Researcher: The binder covers a largely greasy face of a cell wall hydrolase, built from helices and the loops between them, with aromatic rings and prolines among its exposed side chains. These are the two chains.

Target, cell wall hydrolase (possibly one domain of it): MLDVAAVMCMSLTMYHEARGEPIPGQVAVGYVLYRRADFNQKKICSETFKADQFEWTQKTKYIPPYSQLKPFVLLSEKIIKQEIKDSSKGASYFHNVSMPNQWGMKPRAVINNHVFY

Starting binder, 92 residues: MKKEKYKKEGRKLLKKLYKAEEKVEKEGEKGEKDLEQAAMQLAFFALKVYGGDIEKFAKEILTKEEKKELKELAKKHEPENSVLFKGFDEFQ

What holds the starting pose together?

Modeller: Mostly binder helix 2. E36 lies against target P65 and Y66 and hydrogen-bonds to the backbone of Y66 and S67. M40 meets M8 and I63; F44 meets L12, F49, W56 and I63; L47 meets A5, M8, C9 and F49; K48 lies on F49. From a loop near the binder's end, V83 reaches M8, Y66 and V73, and K86 reaches V4. All of this, poses and outcomes alike, is computed and would need experiment to confirm it. This design is the first reference.

Researcher: Take E36L + A43G. E36 has the contacts you describe, and A43, also on helix 2, has no steady one. What happens?

Modeller: The predicted effect is strongly negative, so the reference stays. The binder is no longer placed with confidence, leaving no new contacts to read. Leucine can't replace the hydrogen bonds of E36, which probably matters, but A43G came along and may share the blame.

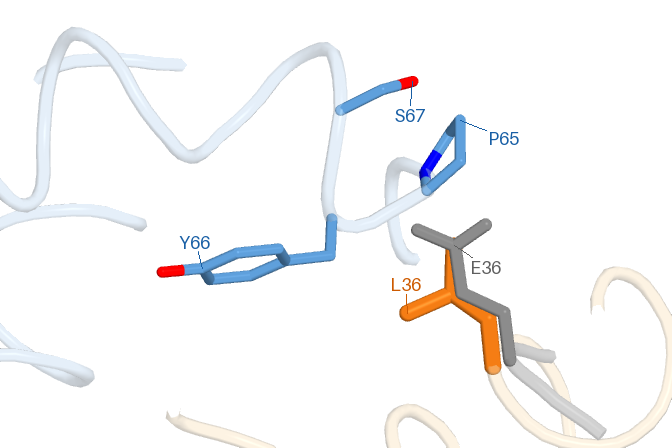
Close-up of E36L, with the old side chain gray, the new one orange and target residues P65, Y66 and S67 blue; the variant is laid onto the earlier design's pose. Here and below, any dashes link polar atoms that lie close in one sampled model; some don't hold up in repeat predictions, and the text doesn't count them.

Researcher: And E36M + G51N? G51 sits in the loop after helix 2, only grazing target C45 and S46.

Modeller: Predicted affinity falls sharply, and the reference holds. Here too the model gives no trustworthy pose. Methionine is flexible and greasy, but like leucine it has no group to hydrogen-bond to the target's backbone. G51N can't be ruled out as a contributor.

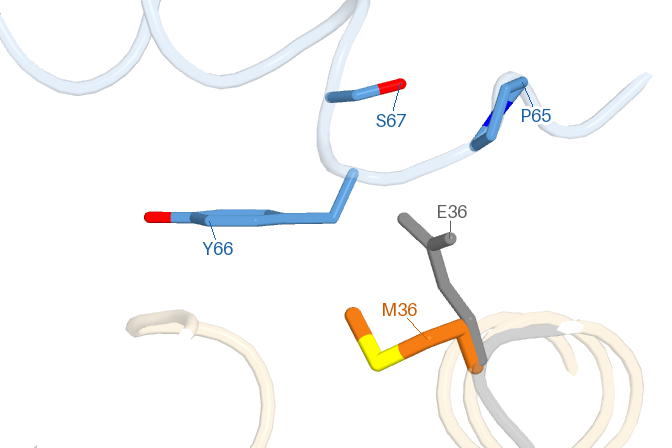
Close-up of E36M beside target residues P65, Y66 and S67, with the variant laid onto the earlier design's pose.

Researcher: Next is Q41R + K86I. Q41, on helix 2, brushes I63, while K86 lies on V4.

Modeller: This variant is predicted to bind more tightly, and both substitutions carry forward into a new reference. R41 still only brushes I63. I86 now meets M8, and V83 gains V4 but gives up Y66. A greasy isoleucine plausibly suits M8 better than a charged lysine would, though the pair was never split.

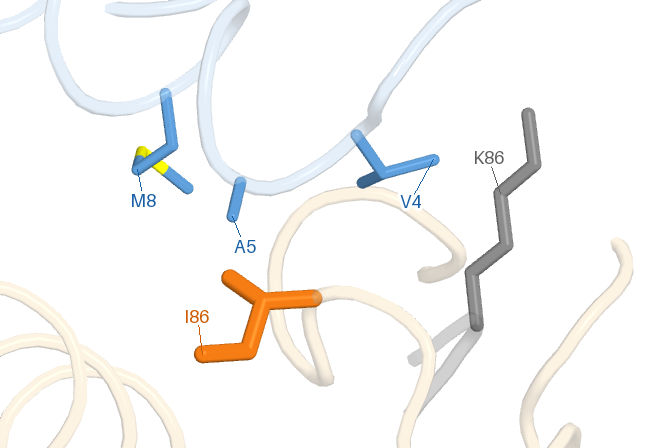
Close-up of K86I near target residues V4, A5 and M8, with the old binder laid onto the new pose.

Researcher: On that reference, try E36M + R41H. E36 still touches P65 and Y66, with its hydrogen bond now to the backbone of Y66 alone.

Modeller: The pair is predicted to be severely damaging, so E36 and R41 stay. No reliable pose comes back. Loss of the hydrogen bond at 36 is the likelier cause, since R41 had little contact to lose, but that is only an inference.

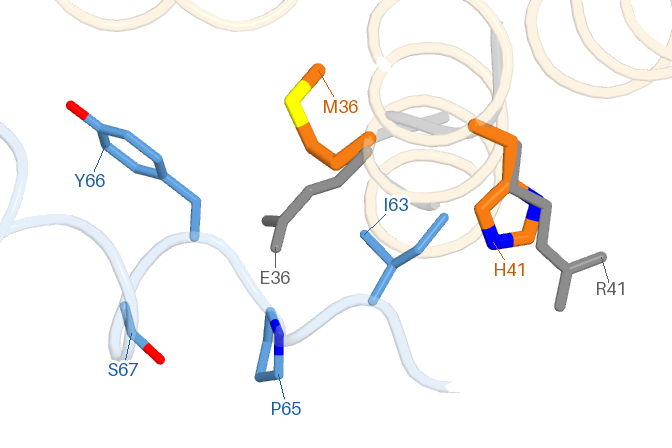
Close-up of E36M + R41H by target residues I63, P65, Y66 and S67, with the variant laid onto the earlier design's pose.

Researcher: What about L84I + I86V, two small changes in the end loop? L84 packs against Y66 and I86 against M8.

Modeller: Mild as they look, predicted affinity is far lower, and the reference is kept. The interface can't be modelled confidently. Both new side chains are still greasy, so polarity doesn't explain it, and the contacts offer no clear reason.

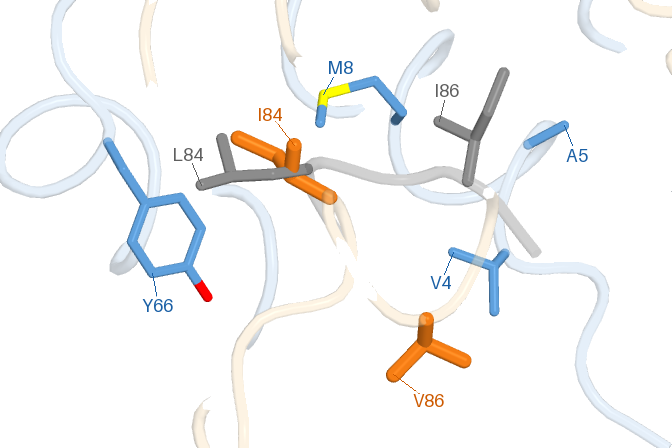
Close-up of L84I + I86V near target residues V4, A5, M8 and Y66, with the variant laid onto the earlier design's pose.

Researcher: Consider F44Y + S82K + L84F. F44 touches L12, F49, W56 and I63; S82 grazes V4; L84 rests on Y66.

Modeller: The predicted effect is strongly negative, and none of the three is kept. Yet most contacts survive: Y44 loses only L12, K82 now lies on V4, F84 stays on Y66, and V83 trades V4 for Y66. A charged lysine against greasy V4 is one possible weakness, but the contacts don't settle which substitution does the harm.

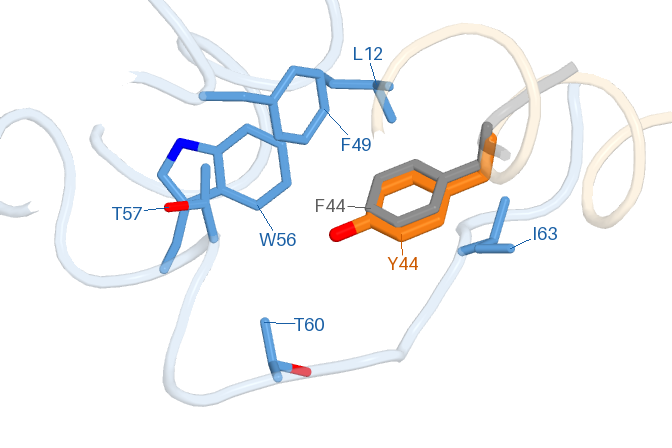
Close-up of F44Y among target residues L12, F49, W56, T57, T60 and I63.

Researcher: Now E36V + K48V, both on helix 2. E36 has its hydrogen bond and its packing on P65 and Y66; K48 lies along F49.

Modeller: Predicted affinity drops steeply, leaving the reference as it was. The pose is lost to confident modelling. Valine at 36 can't form the hydrogen bond, which fits the result, though K48V may contribute.

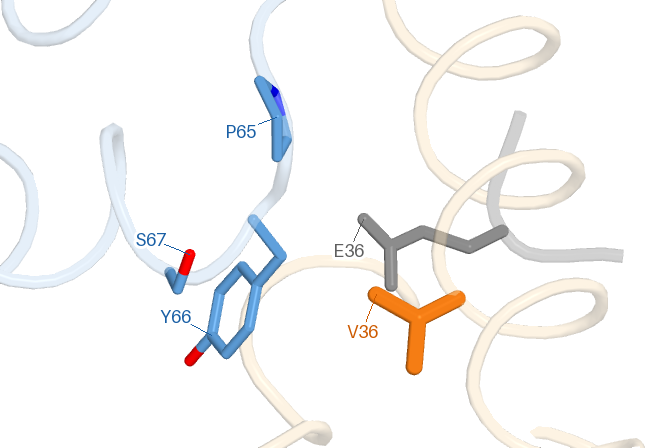
Close-up of E36V with target residues P65, Y66 and S67.

Researcher: How does L47A + K48R fare? L47 packs against A5, M8 and C9, and K48 against F49.

Modeller: It is predicted to bind more weakly, a plain loss rather than a collapse, and the reference stands. A47 touches only C45. R48 keeps F49 but sits near K61, another positive charge. M40 and I86 both lose M8, while F44 gains K61 and V83 gains Y66. The smaller alanine probably fills less of the greasy surface, though the crowding of like charges could also count.

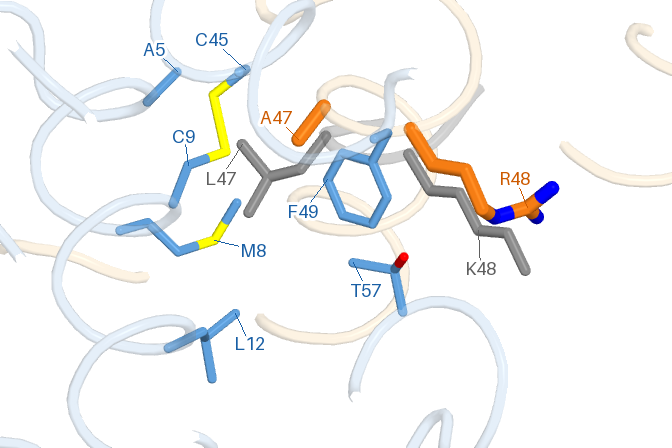
Close-up of L47A + K48R among target residues A5, M8, C9, L12, C45, F49 and T57.

Researcher: Then L84R + I86R, which puts two arginines where L84 meets Y66 and I86 meets M8.

Modeller: This is predicted to be highly damaging, and the reference is unchanged. No dependable pose emerges. Placing two positive charges against a mostly greasy patch is a reasonable explanation, but the variant doesn't show which arginine matters more.

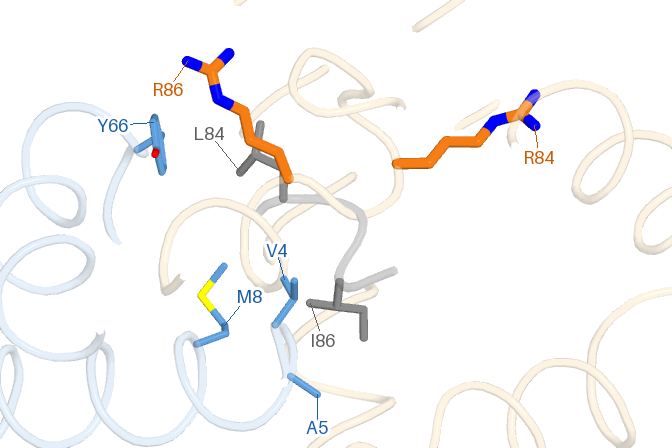
Close-up of L84R + I86R near target residues V4, A5, M8 and Y66, with the variant laid onto the earlier design's pose.

Researcher: Try E36A + L47F + L84A. That touches the E36 hydrogen bond, the L47 packing on A5, M8 and C9, and the L84 contact with Y66.

Modeller: Predicted affinity is much lower, so all three are dropped. The model can't settle on a pose. Alanine at 36 removes the hydrogen-bonding group, in line with the other losses there, but three changes at contact positions can't be untangled.

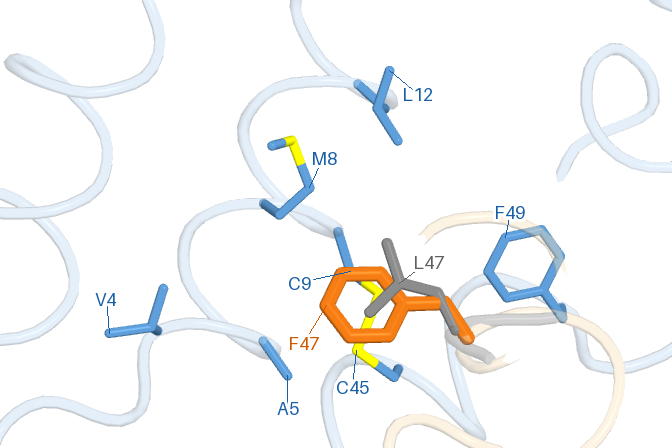
Close-up of L47F among target residues V4, A5, M8, C9, L12, C45 and F49, with the variant laid onto the earlier design's pose.

Researcher: And R41K + F44K + V83A? R41 brushes I63, F44 sits among L12, F49, W56 and I63, and V83 touches V4, M8 and V73.

Modeller: The variant is predicted to bind far more weakly, and the reference remains. Its pose isn't credible enough to read contacts from. A charged lysine in place of F44, amid greasy and aromatic neighbors, is the most likely problem, with V83A a possible second.

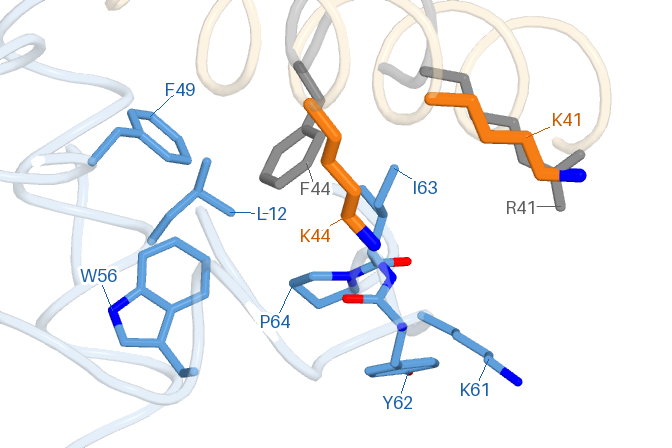
Close-up of R41K + F44K by target residues L12, F49, W56, K61, Y62, I63 and P64, with the variant laid onto the earlier design's pose.

Researcher: Next, E36D + E55K + E90Q. E36 has its usual contacts; E55 on helix 3 and E90 in the end loop have no steady ones.

Modeller: The predicted effect is positive, and all three substitutions join the reference. D36 keeps the packing on P65 and Y66 and the hydrogen bond to the backbone of Y66. Elsewhere M40 gains Y66, I54 gains A5 and V83 gains V7, while I86 loses M8. Aspartate preserves the acid group, which probably explains why the contacts at 36 survive; the source of the gain isn't isolated.

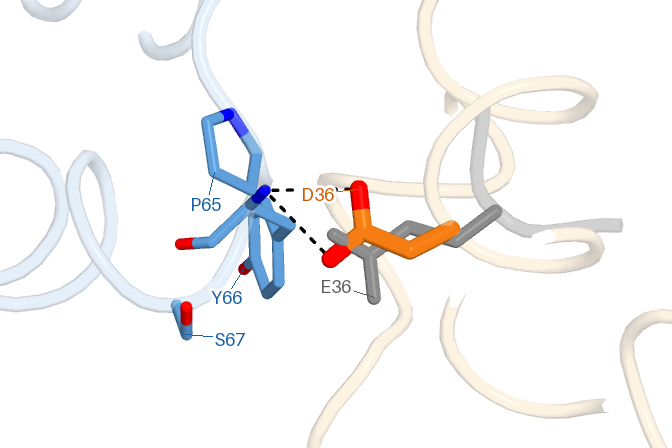
Close-up of E36D beside target residues P65, Y66 and S67.

Researcher: With that as the reference, take M40L + I54S + V83M. M40 touches M8, I63 and Y66; I54, on helix 3, touches A5; V83 touches V4, V7, M8, Y66 and V73.

Modeller: Predicted affinity falls by a wide margin, and the reference is retained. M83 keeps every contact V83 had. L40, however, holds I63 and P65 but not M8 or Y66, S54 touches nothing steadily, and D36 loses its packing on P65 and Y66. L47 gains F49. Swapping greasy I54 for polar serine likely costs something, but the shares are unknown.

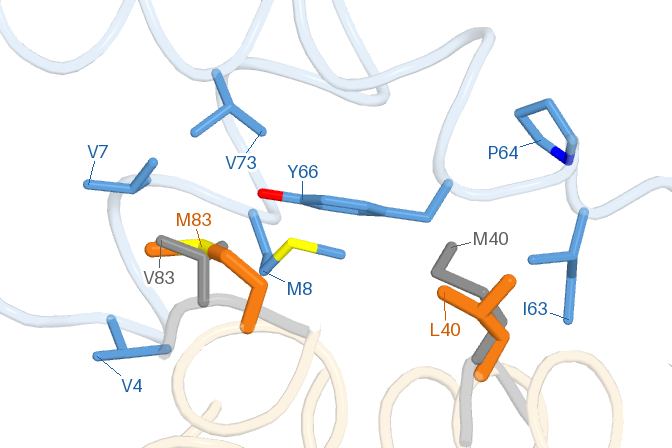
Close-up of M40L + V83M among target residues V4, V7, M8, I63, P64, Y66 and V73.

Researcher: What of D36G + V83L? D36 packs on P65 and Y66 and hydrogen-bonds to the latter's backbone; V83 has the five contacts just listed.

Modeller: It is predicted to be very damaging, so neither is adopted. G36 makes no steady contact, L83 loses only V7, and M40 loses Y66. Q37 picks up a hydrogen bond to the backbone of I63, evidently without rescuing the prediction. Glycine has no side chain to do D36's work, the likeliest reason.

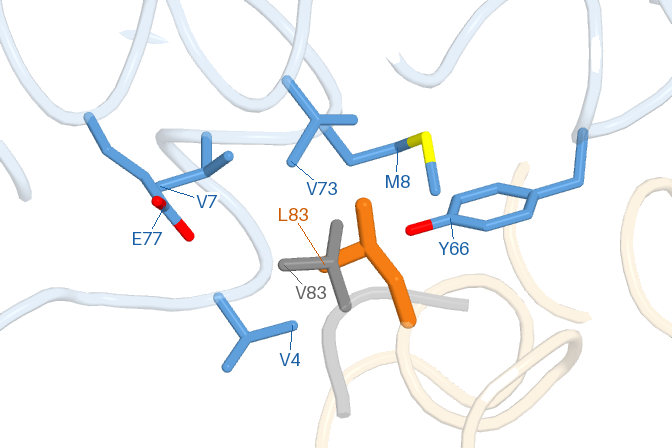
Close-up of V83L among target residues V4, V7, M8, Y66, V73 and E77.

Researcher: Now D36V + G51N + L84Y. D36 is as before, G51 grazes K42, C45 and S46, and L84 packs on Y66.

Modeller: The predicted effect is strongly negative; the reference survives intact. No firm pose is available. Valine can't supply the hydrogen bond D36 makes, which may be enough, but G51N and L84Y are also in play.

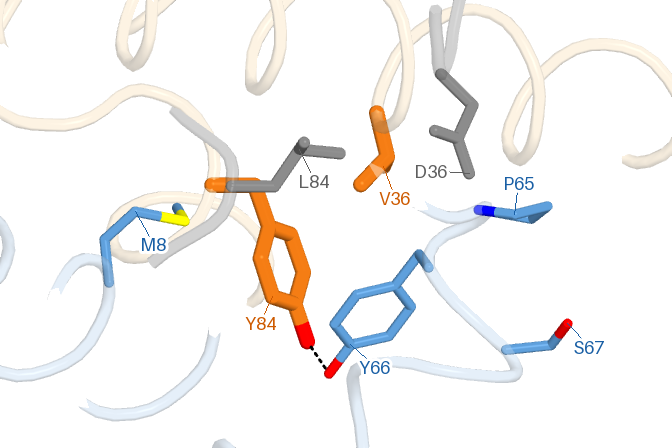
Close-up of D36V + L84Y near target residues M8, P65, Y66 and S67, with the variant laid onto the earlier design's pose.

Researcher: F44Y + G51S, then. F44 touches L12, F49, W56 and I63, and G51 only grazes K42, C45 and S46.

Modeller: Predicted affinity rises, and both substitutions carry forward. Y44 keeps F49, W56 and I63 without L12, S51 now rests on S46, A43 gains M8 and L47 gains F49. Tyrosine stays aromatic, so it can plausibly keep most of phenylalanine's role. F44Y also appeared in a heavily damaging trio, which suggests its partners there, or the older background, mattered.

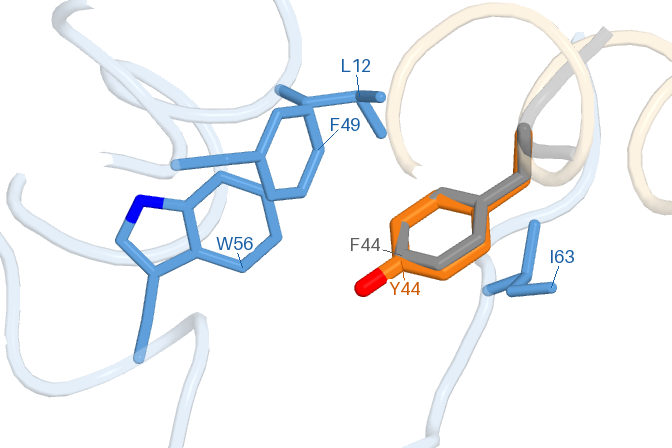
Close-up of F44Y with target residues L12, F49, W56 and I63.

Researcher: On this reference, try S82Y + L84E. S82 grazes V4 and L84 packs on Y66.

Modeller: The pair is predicted to bind far more weakly, and the reference stays. The binder shifts on the target. E84 forms a salt bridge with K42, but Y82 has no steady contact, and D36 loses Y66, I54 loses A5 and V83 loses V4. One new charge pair probably doesn't repay that lost packing.

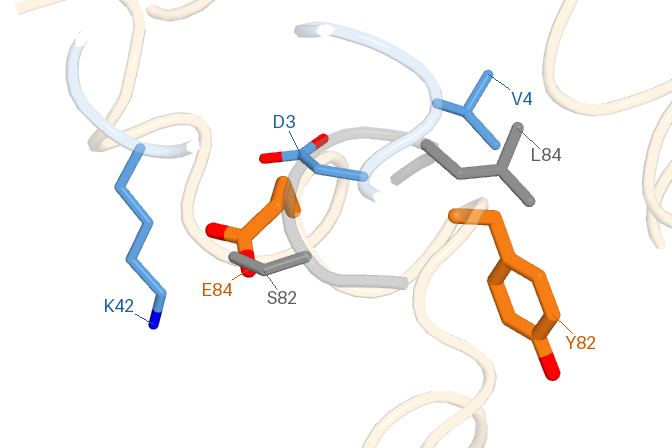
Close-up of S82Y + L84E near target residues D3, V4 and K42, with the old binder laid onto the new pose.

Researcher: And Y18L + A43V? Y18, on helix 1, has no steady contact; A43 packs on M8.

Modeller: Predicted affinity is lower, a plain loss, so neither is kept. L18 still touches nothing steadily, V43 stays on M8, and V83 loses V7. That single lost contact hardly explains the drop.

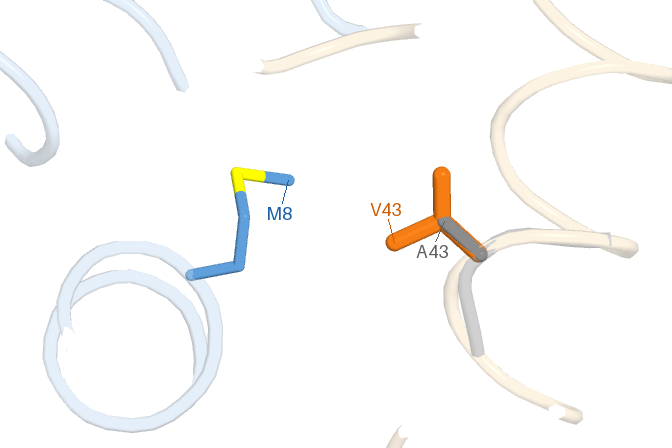
Close-up of A43V beside target residue M8.

Researcher: Which design leads overall?

Modeller: The one with F44Y + G51S, which also carries Q41R, K86I, E36D, E55K and E90Q. Its predicted affinity is far higher than the starting design's, and its interface is modelled with confidence.

Final binder: MKKEKYKKEGRKLLKKLYKAEEKVEKEGEKGEKDLDQAAMRLAYFALKVYSGDIKKFAKEILTKEEKKELKELAKKHEPENSVLFIGFDQFQ

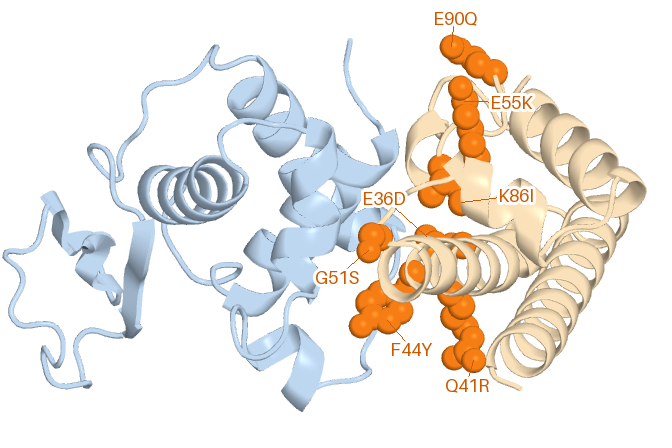
The whole final complex, with the target pale blue, the binder pale orange and the side chains that differ from the start shown as orange spheres.

Researcher: So what does this target want from a binder?

Modeller: The predictions favor a short acid at 36, packed on P65 and Y66 and hydrogen-bonded to the Y66 backbone. Every variant with a greasy residue or glycine there is predicted to do far worse, though always with other substitutions present. At 44 they favor an aromatic ring against F49, W56 and I63; tyrosine serves in the best design, while lysine appears in a failing trio.

Greasy side chains suit 40, 47, 54 and 83, facing the patch around A5, M8, I63 and Y66. Size seems to matter too: L47 and V83 outlast both smaller and larger replacements, but none was tested alone. Leucine is the safest choice at 84, since every variant that changes it is predicted to be much weaker, even when the contact with Y66 survives. At 86, isoleucine arrives with a gain, and valine and arginine with losses. Serine at 51 accompanies a gain, asparagine only losses.

What to avoid, then, is losing the acid at 36 or putting charge into the greasy patch. A new salt bridge is a poor trade if the packing around it slips.